Researcher: The target is a Marinobacter acetyltransferase of the GNAT family.

Target sequence: MSVATKELCLVPVQPDKAGLLKELFVEMAKTIELRHPVSAKESDIRENFLSGEPGLAWFINFDGEIVGYVTGYTGINSSRAQPILFIDDIYLKESARRRGLGEKVIDELKTIAKGLACRELRWQALKTNVGAQRFYQKIRADKSDAAIDYAISL

Starting nanobody, numbered sequentially: QVQLVESGGGLVQPGGSLRLSCAASGFTLREGPVGWYRQAPGKQRELVARFSGLGSPLYADSVKGRFTISGDNAKNTVYLQMNSLKPEDTAVYYCNALVFPDPTSGYLENYWGQGTQVTVSS

Predicted structure:
């Protein structure tokens, strides 16, 4: 029987676990009451997150249990010509929240970003997610609201 | 079947060096965090060094600058180079991997080697 480490780890999602990752996407969507269903197919997840480009994905493991996931990608800060690690989702299961695990996830991501030679770890929070925003303030993440996002569907 | 086999432990004087090896089988090093933990008598097993999510090294504060973790994907082997050893580094050192047991499993499991003794004594 294995000995638990009681350590939080980010575990890279392998292609044969695309289905498990999709289940967590669906779980997150239900938790935040997303109005549109998760449209990601397992094959798209495998191709776009689990082949190393364009996206990255990790399971969050704590105490022998998968308690959530992280997705992201590398980008560039043009004015500094420096790589950044952008986090698209951080999801912790409801049972795993309010246990100090969020800060441990951020600490793991800092280590990953440094290993990728990134100079910055970036993410966004929904304007309606006041709880997440308060957490980011507590860990002293810098907030910026200088830009408006635009998109065109293709 | 996942297996981990450590080697390279021994008796060394303070300030000395040792290199630990962990030969892995049943998974590839990229599939999950692999690293080293240690346990001194009467103490809990503690992290020494491991790879983070994309193979970036992470170290306990007590060993930073003295220990170096590395991997050889071709040999499926993880190493721990231990320099400037101190008496407080005396412990059994365990290789650990956190991986799925098989392709159909929905759970990650911790796998441990049998351990290798490191003794730092004058």
């Amino acid at each position: 029987m294995s000995v638990a480490t009681k350590e939080l780890c980010l575990v890279p999602v392998q292609p044969d676990k695309a289905g498990l990752l999709k289940e967590l996407f669906v779980e997150m969507a239900k938790t935040i009451e997303l109005r549109h269903p998760v449209s990601a197919k397992e094959s798209d997840i495998r191709e776009n997150f689990l082949s190393g480009e364009p996206g990255l994905a990790w399971f969050i493991n704590f105490d022998g249990e998968i308690v959530g996931y992280v997705t992201g990608y590398t980008g560039i800060n043009s004015s500094r010509a420096q790589p950044i690690l952008f986090i698209d989702d951080i999801y912790l299961k409801e049972s795993a929240r309010r246990r100090g695990l969020g800060e441990k996830v951020i600490d793991e991501l800092k280590t990953i970003a440094k290993g990728l030679a990134c100079r910055e770890l970036r993410w966004q929070a929904l304007k309606t997610n006041v709880g997440a925003q308060r957490f980011y303030q507590k860990i002293r993440a810098d907030k910026s609201d200088a830009a408006i996002d635009y998109a065109i569907s293709l | 079947q996942v297996q981990l086999v450590e080697s390279g432990g021994g008796l060394v004087q303070p300030g000395g060096s040792l290199r630990l090896s962990c030969a892995a089988s049943g998974f590839t090093l990229r599939e999950g965090p692999v690293g080293w933990y240690r346990q001194a008598p009467g103490k809990q097993r503690e992290l020494v060094a491991r790879f983070s999510g994309l193979g970036s090294p992470l170290y306990a504060d007590s060993v930073k600058g003295r220990f170096t973790i590395s991997g050889d994907n071709a040999k499926n082997t993880v190493y721990l180079q231990m320099n400037s050893l101190k008496p407080e580094d005396t412990a059994v050192y365990y290789c650990n991997a956190l991986v799925f047991p098989d392709p159909t499993s929905g759970y990650l499991e911790n796998y441990w080697g049998q351990g290798t003794q490191v003794t730092v004594s004058s």

Modeller: All structures and binding outcomes here are computational predictions, not assay results.

Researcher: Quick check on L98R+F100G+S105T: gain, loss, or wash?

Modeller: A large predicted loss, with no reliable pose. In the starting binder's CDR3, Leu98 and Phe100 cover a mostly hydrophobic target surface, and Ser105 hydrogen-bonds through its backbone to target Lys17. Adding charge and removing the ring could both hurt, but their effects are inseparable here.

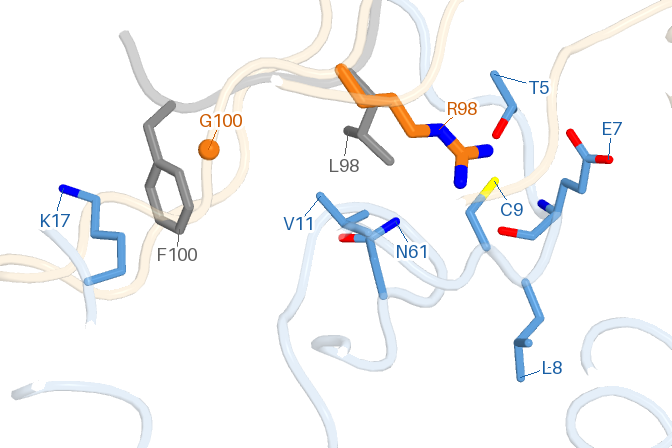
L98R and F100G overlaid on the earlier pose near target Cys9, Val11, Lys17 and Asn61, with old side chains gray, new ones orange and target residues blue. In every panel, a dashed line is a polar contact in that particular model; some don't hold up in repeat predictions, and the text doesn't count them.

Researcher: What does F100L alone do to affinity?

Modeller: It sharply lowers predicted affinity, leaving the pose uncertain. Phe100 rests against target Lys17, Leu20, Phe59 and Ile66. Leucine is also hydrophobic, so the ring's size and flat shape probably matter.

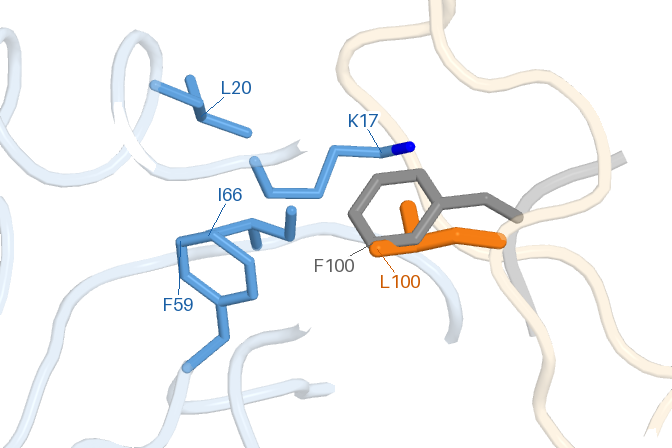
F100L beside target Lys17, Leu20, Phe59 and Ile66.

Researcher: How does R30S+L58R affect binding strength?

Modeller: Predicted strength increases, and this becomes the baseline. In CDR2, Leu58 only grazes the target, whereas Arg58 forms salt bridges with Asp107 and Glu108 on a target helix and hydrogen-bonds to its Thr111. Binder Ser52 also gains a hydrogen bond to Glu108. In CDR1, Ser30 keeps the backbone bond to target Gln14. Charge pairing is the likelier cause, though neither mutation is isolated.

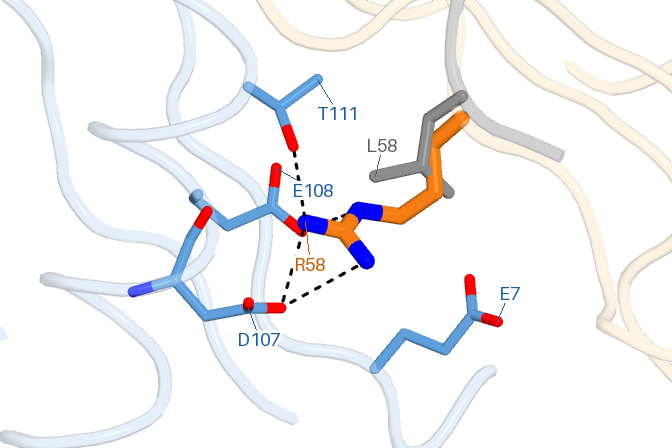
L58R beside target Glu7, Asp107, Glu108 and Thr111.

Researcher: Does E31M+L54I+S56K show enhanced affinity over the baseline?

Modeller: No, it is predicted to be greatly diminished, with no dependable pose. Binder Glu31 in CDR1 has little contact to lose, but in CDR2, Leu54 meets target Trp58 and Leu116, and Ser56 meets Thr111. Altered branching or a long, charged lysine may fit poorly there.

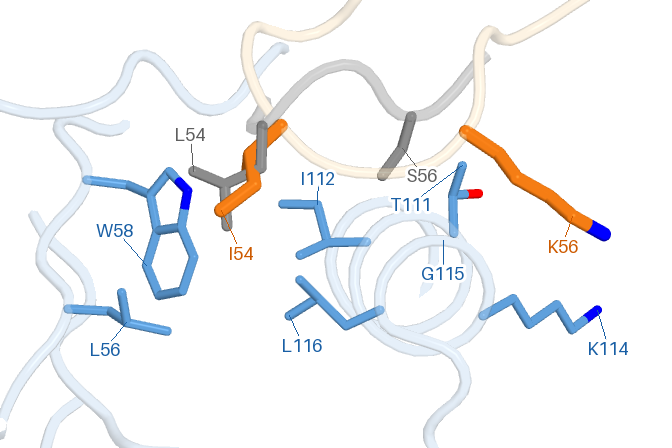
L54I and S56K near target Trp58, Thr111 and Leu116.

Researcher: Is P33V+F100Q+T104D a gain, loss, or wash?

Modeller: A large predicted loss, and the pose is unresolved. Binder Pro33 lies on target Cys9 and Val11, while Thr104 only brushes Lys17. Given F100L, I suspect replacing the ring with polar glutamine, but cannot apportion blame.

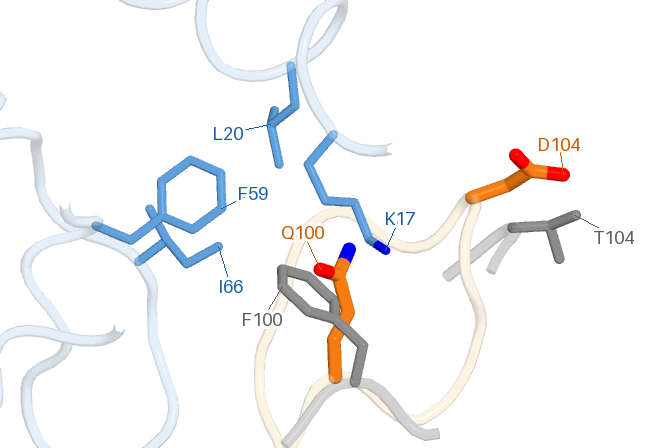
F100Q and T104D near target Lys17, Leu20, Phe59 and Ile66.

Researcher: What does S105G do to affinity?

Modeller: It lowers predicted affinity. The binder's backbone hydrogen bond to target Lys17 gives way to faint contact. Glycine may loosen CDR3, showing how a side chain can matter even when the backbone makes the bond.

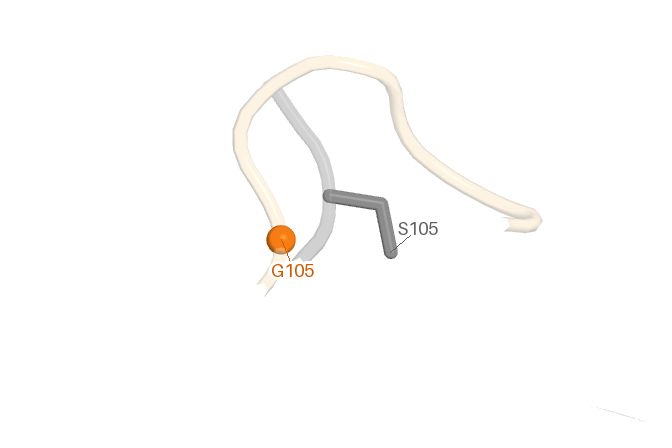
S105G, with no target residue close enough to draw.

Researcher: What is the impact of S52A+R58Y+N110Q on binding strength?

Modeller: Predicted strength decreases steeply, without a credible pose. Alanine cannot make Ser52's hydrogen bond to target Glu108, and tyrosine cannot make Arg58's salt bridges. CDR3's Asn110 has a backbone bond to target Ser2 in the baseline. Losing the charge is a plausible but unproven cause.

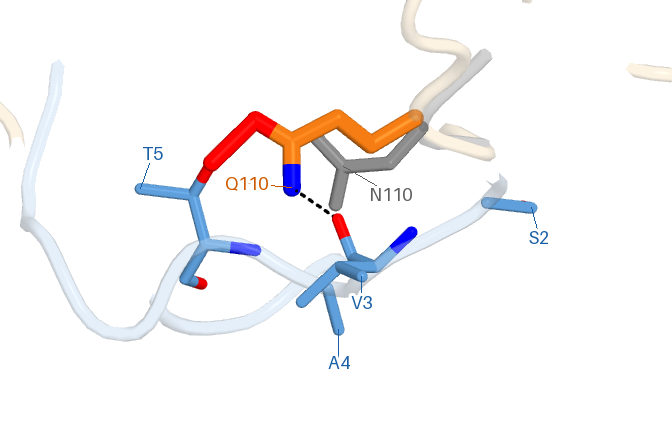
N110Q beside target Ser2, Val3, Ala4 and Thr5.

Researcher: Does P33L improve on the baseline's affinity?

Modeller: No, predicted affinity is diminished. This CDR1 position still touches Cys9 and Val11 on a target strand. Although binder Ser56 gains a backbone bond to target Thr111, binder Tyr37 and Ser52 lose hydrogen bonds, and Leu54 leaves target Leu116. The longer side chain may nudge the binder out of place.

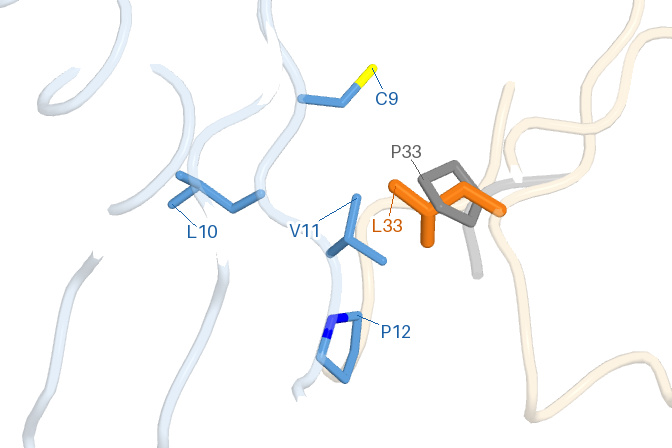
P33L beside target Cys9, Leu10, Val11 and Pro12.

Researcher: And P33V alone: gain, loss, or wash?

Modeller: A predicted gain, and the new baseline. Valine keeps the contacts with target Cys9 and Val11, and may fit better for being more compact than leucine. The contacts don't explain the gain: binder Tyr37 loses its bond to target Glu7, and Ser56 its packing on Thr111. Still, the earlier combination with F100Q and T104D hid a useful mutation.

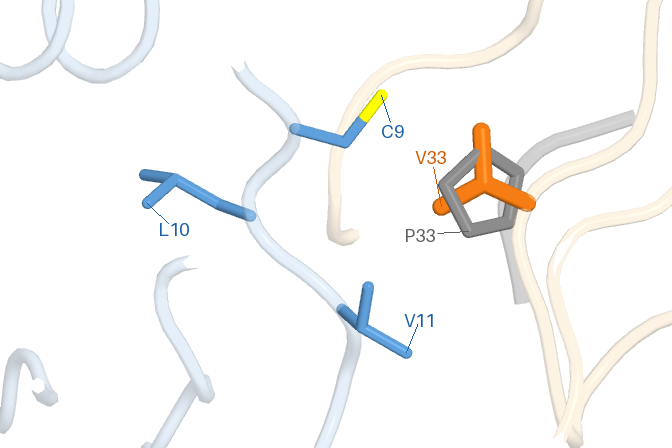
P33V beside target Cys9, Leu10 and Val11.

Researcher: What does L54V do to affinity?

Modeller: It lowers predicted affinity. Binder Leu54 reaches target Leu56, Trp58, Ile112 and Leu116, a hydrophobic patch between strand and helix. Valine retains only Leu116 and seems too short. New contacts, binder Tyr37 with target Glu7 and binder Ser52 with target Pro12, don't compensate.

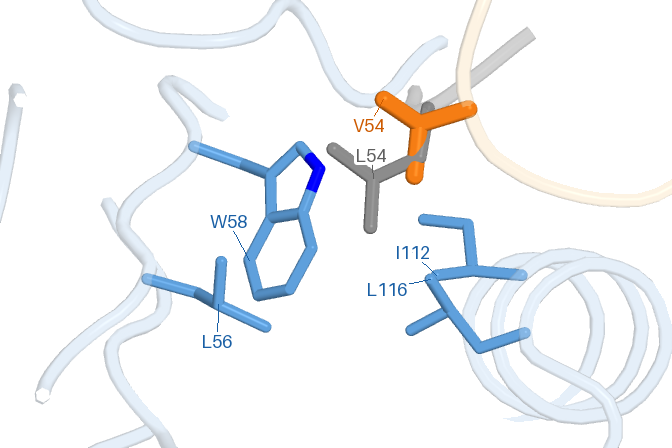
L54V beside target Leu56, Trp58, Ile112 and Leu116.

Researcher: How does L54I+P103D+L108F affect binding strength?

Modeller: Predicted strength falls a long way, and no pose is convincing. Besides reshaping Leu54, this changes CDR3's Pro103, whose backbone bonds to target Lys17, and Leu108, which nestles against target Val11, Asn61 and Ile66. Branching, lost rigidity or extra bulk could each contribute.

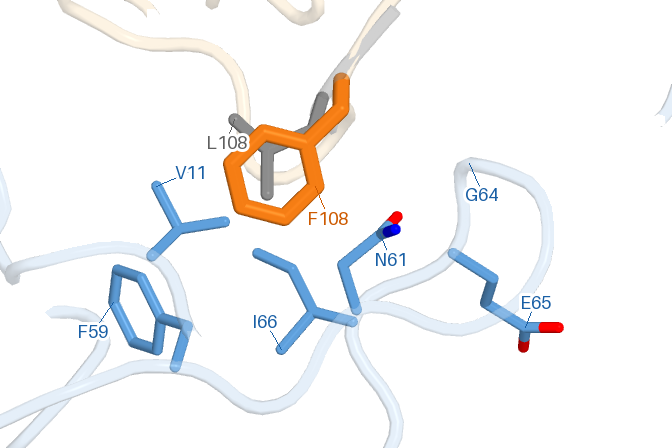
L108F near target Val11, Phe59, Asn61 and Ile66.

Researcher: Does E31L+S52K+N110T show enhanced affinity?

Modeller: No, it is much diminished in the prediction, with no trustworthy pose. In the baseline, binder Glu31 leans on target Gln14, while Ser52 and Asn110 make only glancing contact. Lysine might crowd the target helix near Glu108, but these contacts don't settle it.

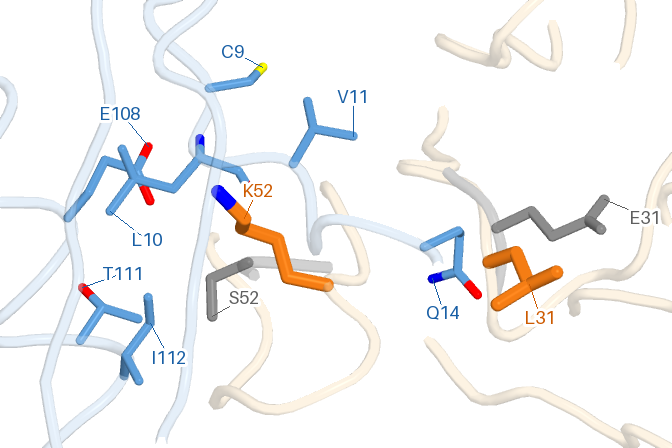
S52K and E31L overlaid on the earlier pose near target Gln14, Glu108, Thr111 and Ile112.

Researcher: Quick check on S52A+S56V+Y107R: gain, loss, or wash?

Modeller: A large predicted gain, carried forward as the baseline. Both CDR2 serines only skim the target helix. Now Ala52 sits against target Glu108, and Val56 against Thr111, Ile112, Gly115 and Leu116. In CDR3, Arg107 bonds to the backbone of target Gly64, where tyrosine has no lasting contact, though binder Asp102 loses a backbone bond to target Lys17. Small nonpolar groups probably suit this helix face, but no mutation can take sole credit.

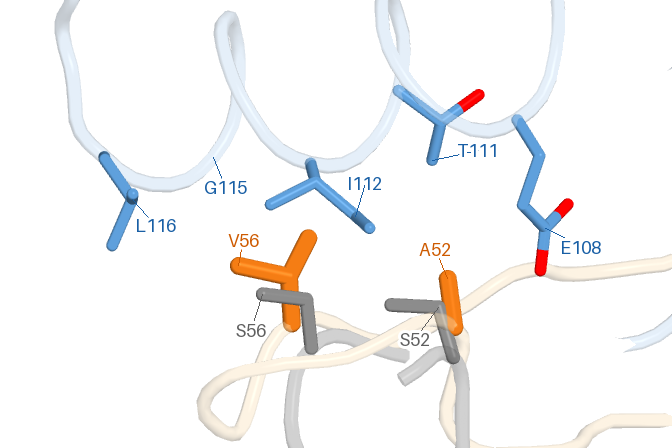
S56V and S52A beside target Glu108, Thr111, Ile112, Gly115 and Leu116.

Researcher: What does R50I+S105D do to affinity?

Modeller: It lowers predicted affinity severely, leaving no clear pose. CDR2's Arg50 forms salt bridges with target Glu7 and Glu108 and bonds to Leu8's backbone; isoleucine can do neither. Aspartate may also disturb the binder loop beside target Lys17.

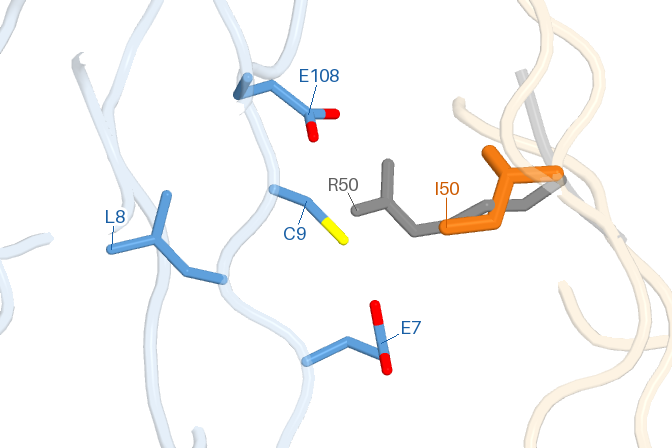
R50I overlaid on the earlier pose beside target Glu7, Leu8, Cys9 and Glu108.

Researcher: What is the impact of R50K+F100W+S105Q on binding strength?

Modeller: Predicted strength decreases greatly, although each swap keeps some contact. Lys50 holds target Glu108 and Leu8 but loses Glu7 and Cys9. Trp100 misses target Leu20, binder Leu98 slips off target Val11, and Gln105 keeps the backbone bond to Lys17. Similar chemistry apparently cannot stand in for exact shape.

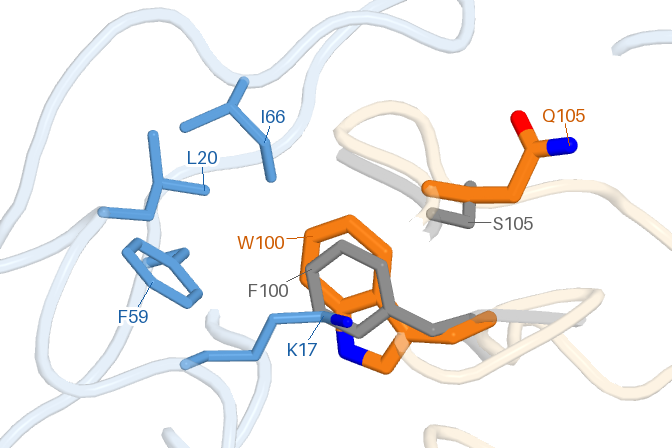
F100W and S105Q near target Lys17, Leu20, Phe59 and Ile66.

Researcher: Does L98N show enhanced affinity over the baseline?

Modeller: No, predicted affinity is greatly diminished. Asparagine hydrogen-bonds to target Asn61 but gives up leucine's packing against Cys9, Val11 and Asn61, and binder Ala52 parts from target Glu108. The polar bond seems poor compensation for hydrophobic cover.

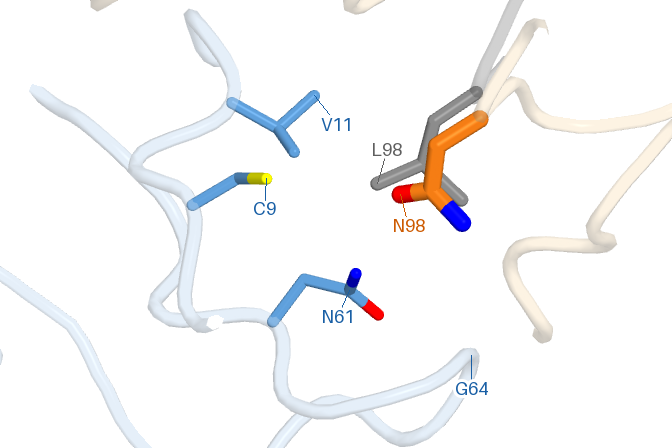
L98N beside target Cys9, Val11, Asn61 and Gly64.

Researcher: Which design comes out best overall?

Modeller: The one carrying R30S+P33V+S52A+S56V+L58R+Y107R, predicted to bind far better than the start, with a confidently modelled interface.

Its sequence: QVQLVESGGGLVQPGGSLRLSCAASGFTLSEGVVGWYRQAPGKQRELVARFAGLGVPRYADSVKGRFTISGDNAKNTVYLQMNSLKPEDTAVYYCNALVFPDPTSGRLENYWGQGTQVTVSS

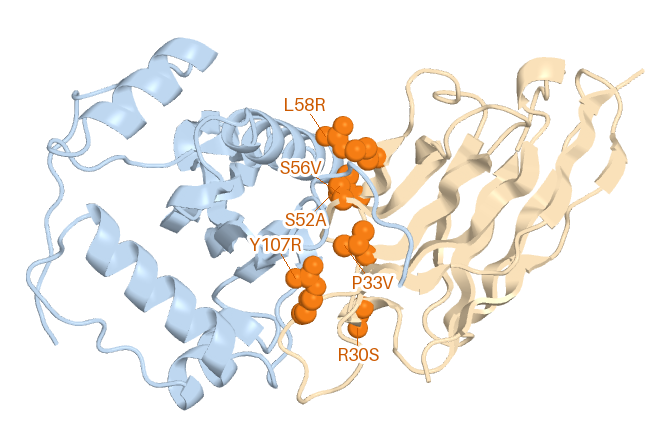
The final complex, with target pale blue, binder pale orange and side chains that differ from the start as orange spheres.

Researcher: What does this target want from a binder?

Modeller: The predictions favor well-fitted hydrophobic side chains: binder Phe100 against target Leu20, Phe59 and Ile66; Leu98 and compact Val33 over target Cys9 and Val11; and Leu54 reaching target Trp58 and Leu116. They also favor binder Arg50 and Arg58 facing the target's acidic Glu7, Asp107 and Glu108, and keeping Ser105 for the backbone bond to target Lys17. Binder Ala52, Val56 and Arg107 are favored as a group.

They argue against replacing binder Phe100, making position 98 polar, shortening Leu54, or putting leucine at 33 or glycine at 105. Replacing Arg50 or Arg58, or putting lysine at 52 or 56, also looks unfavorable, though that evidence comes only from combined mutations.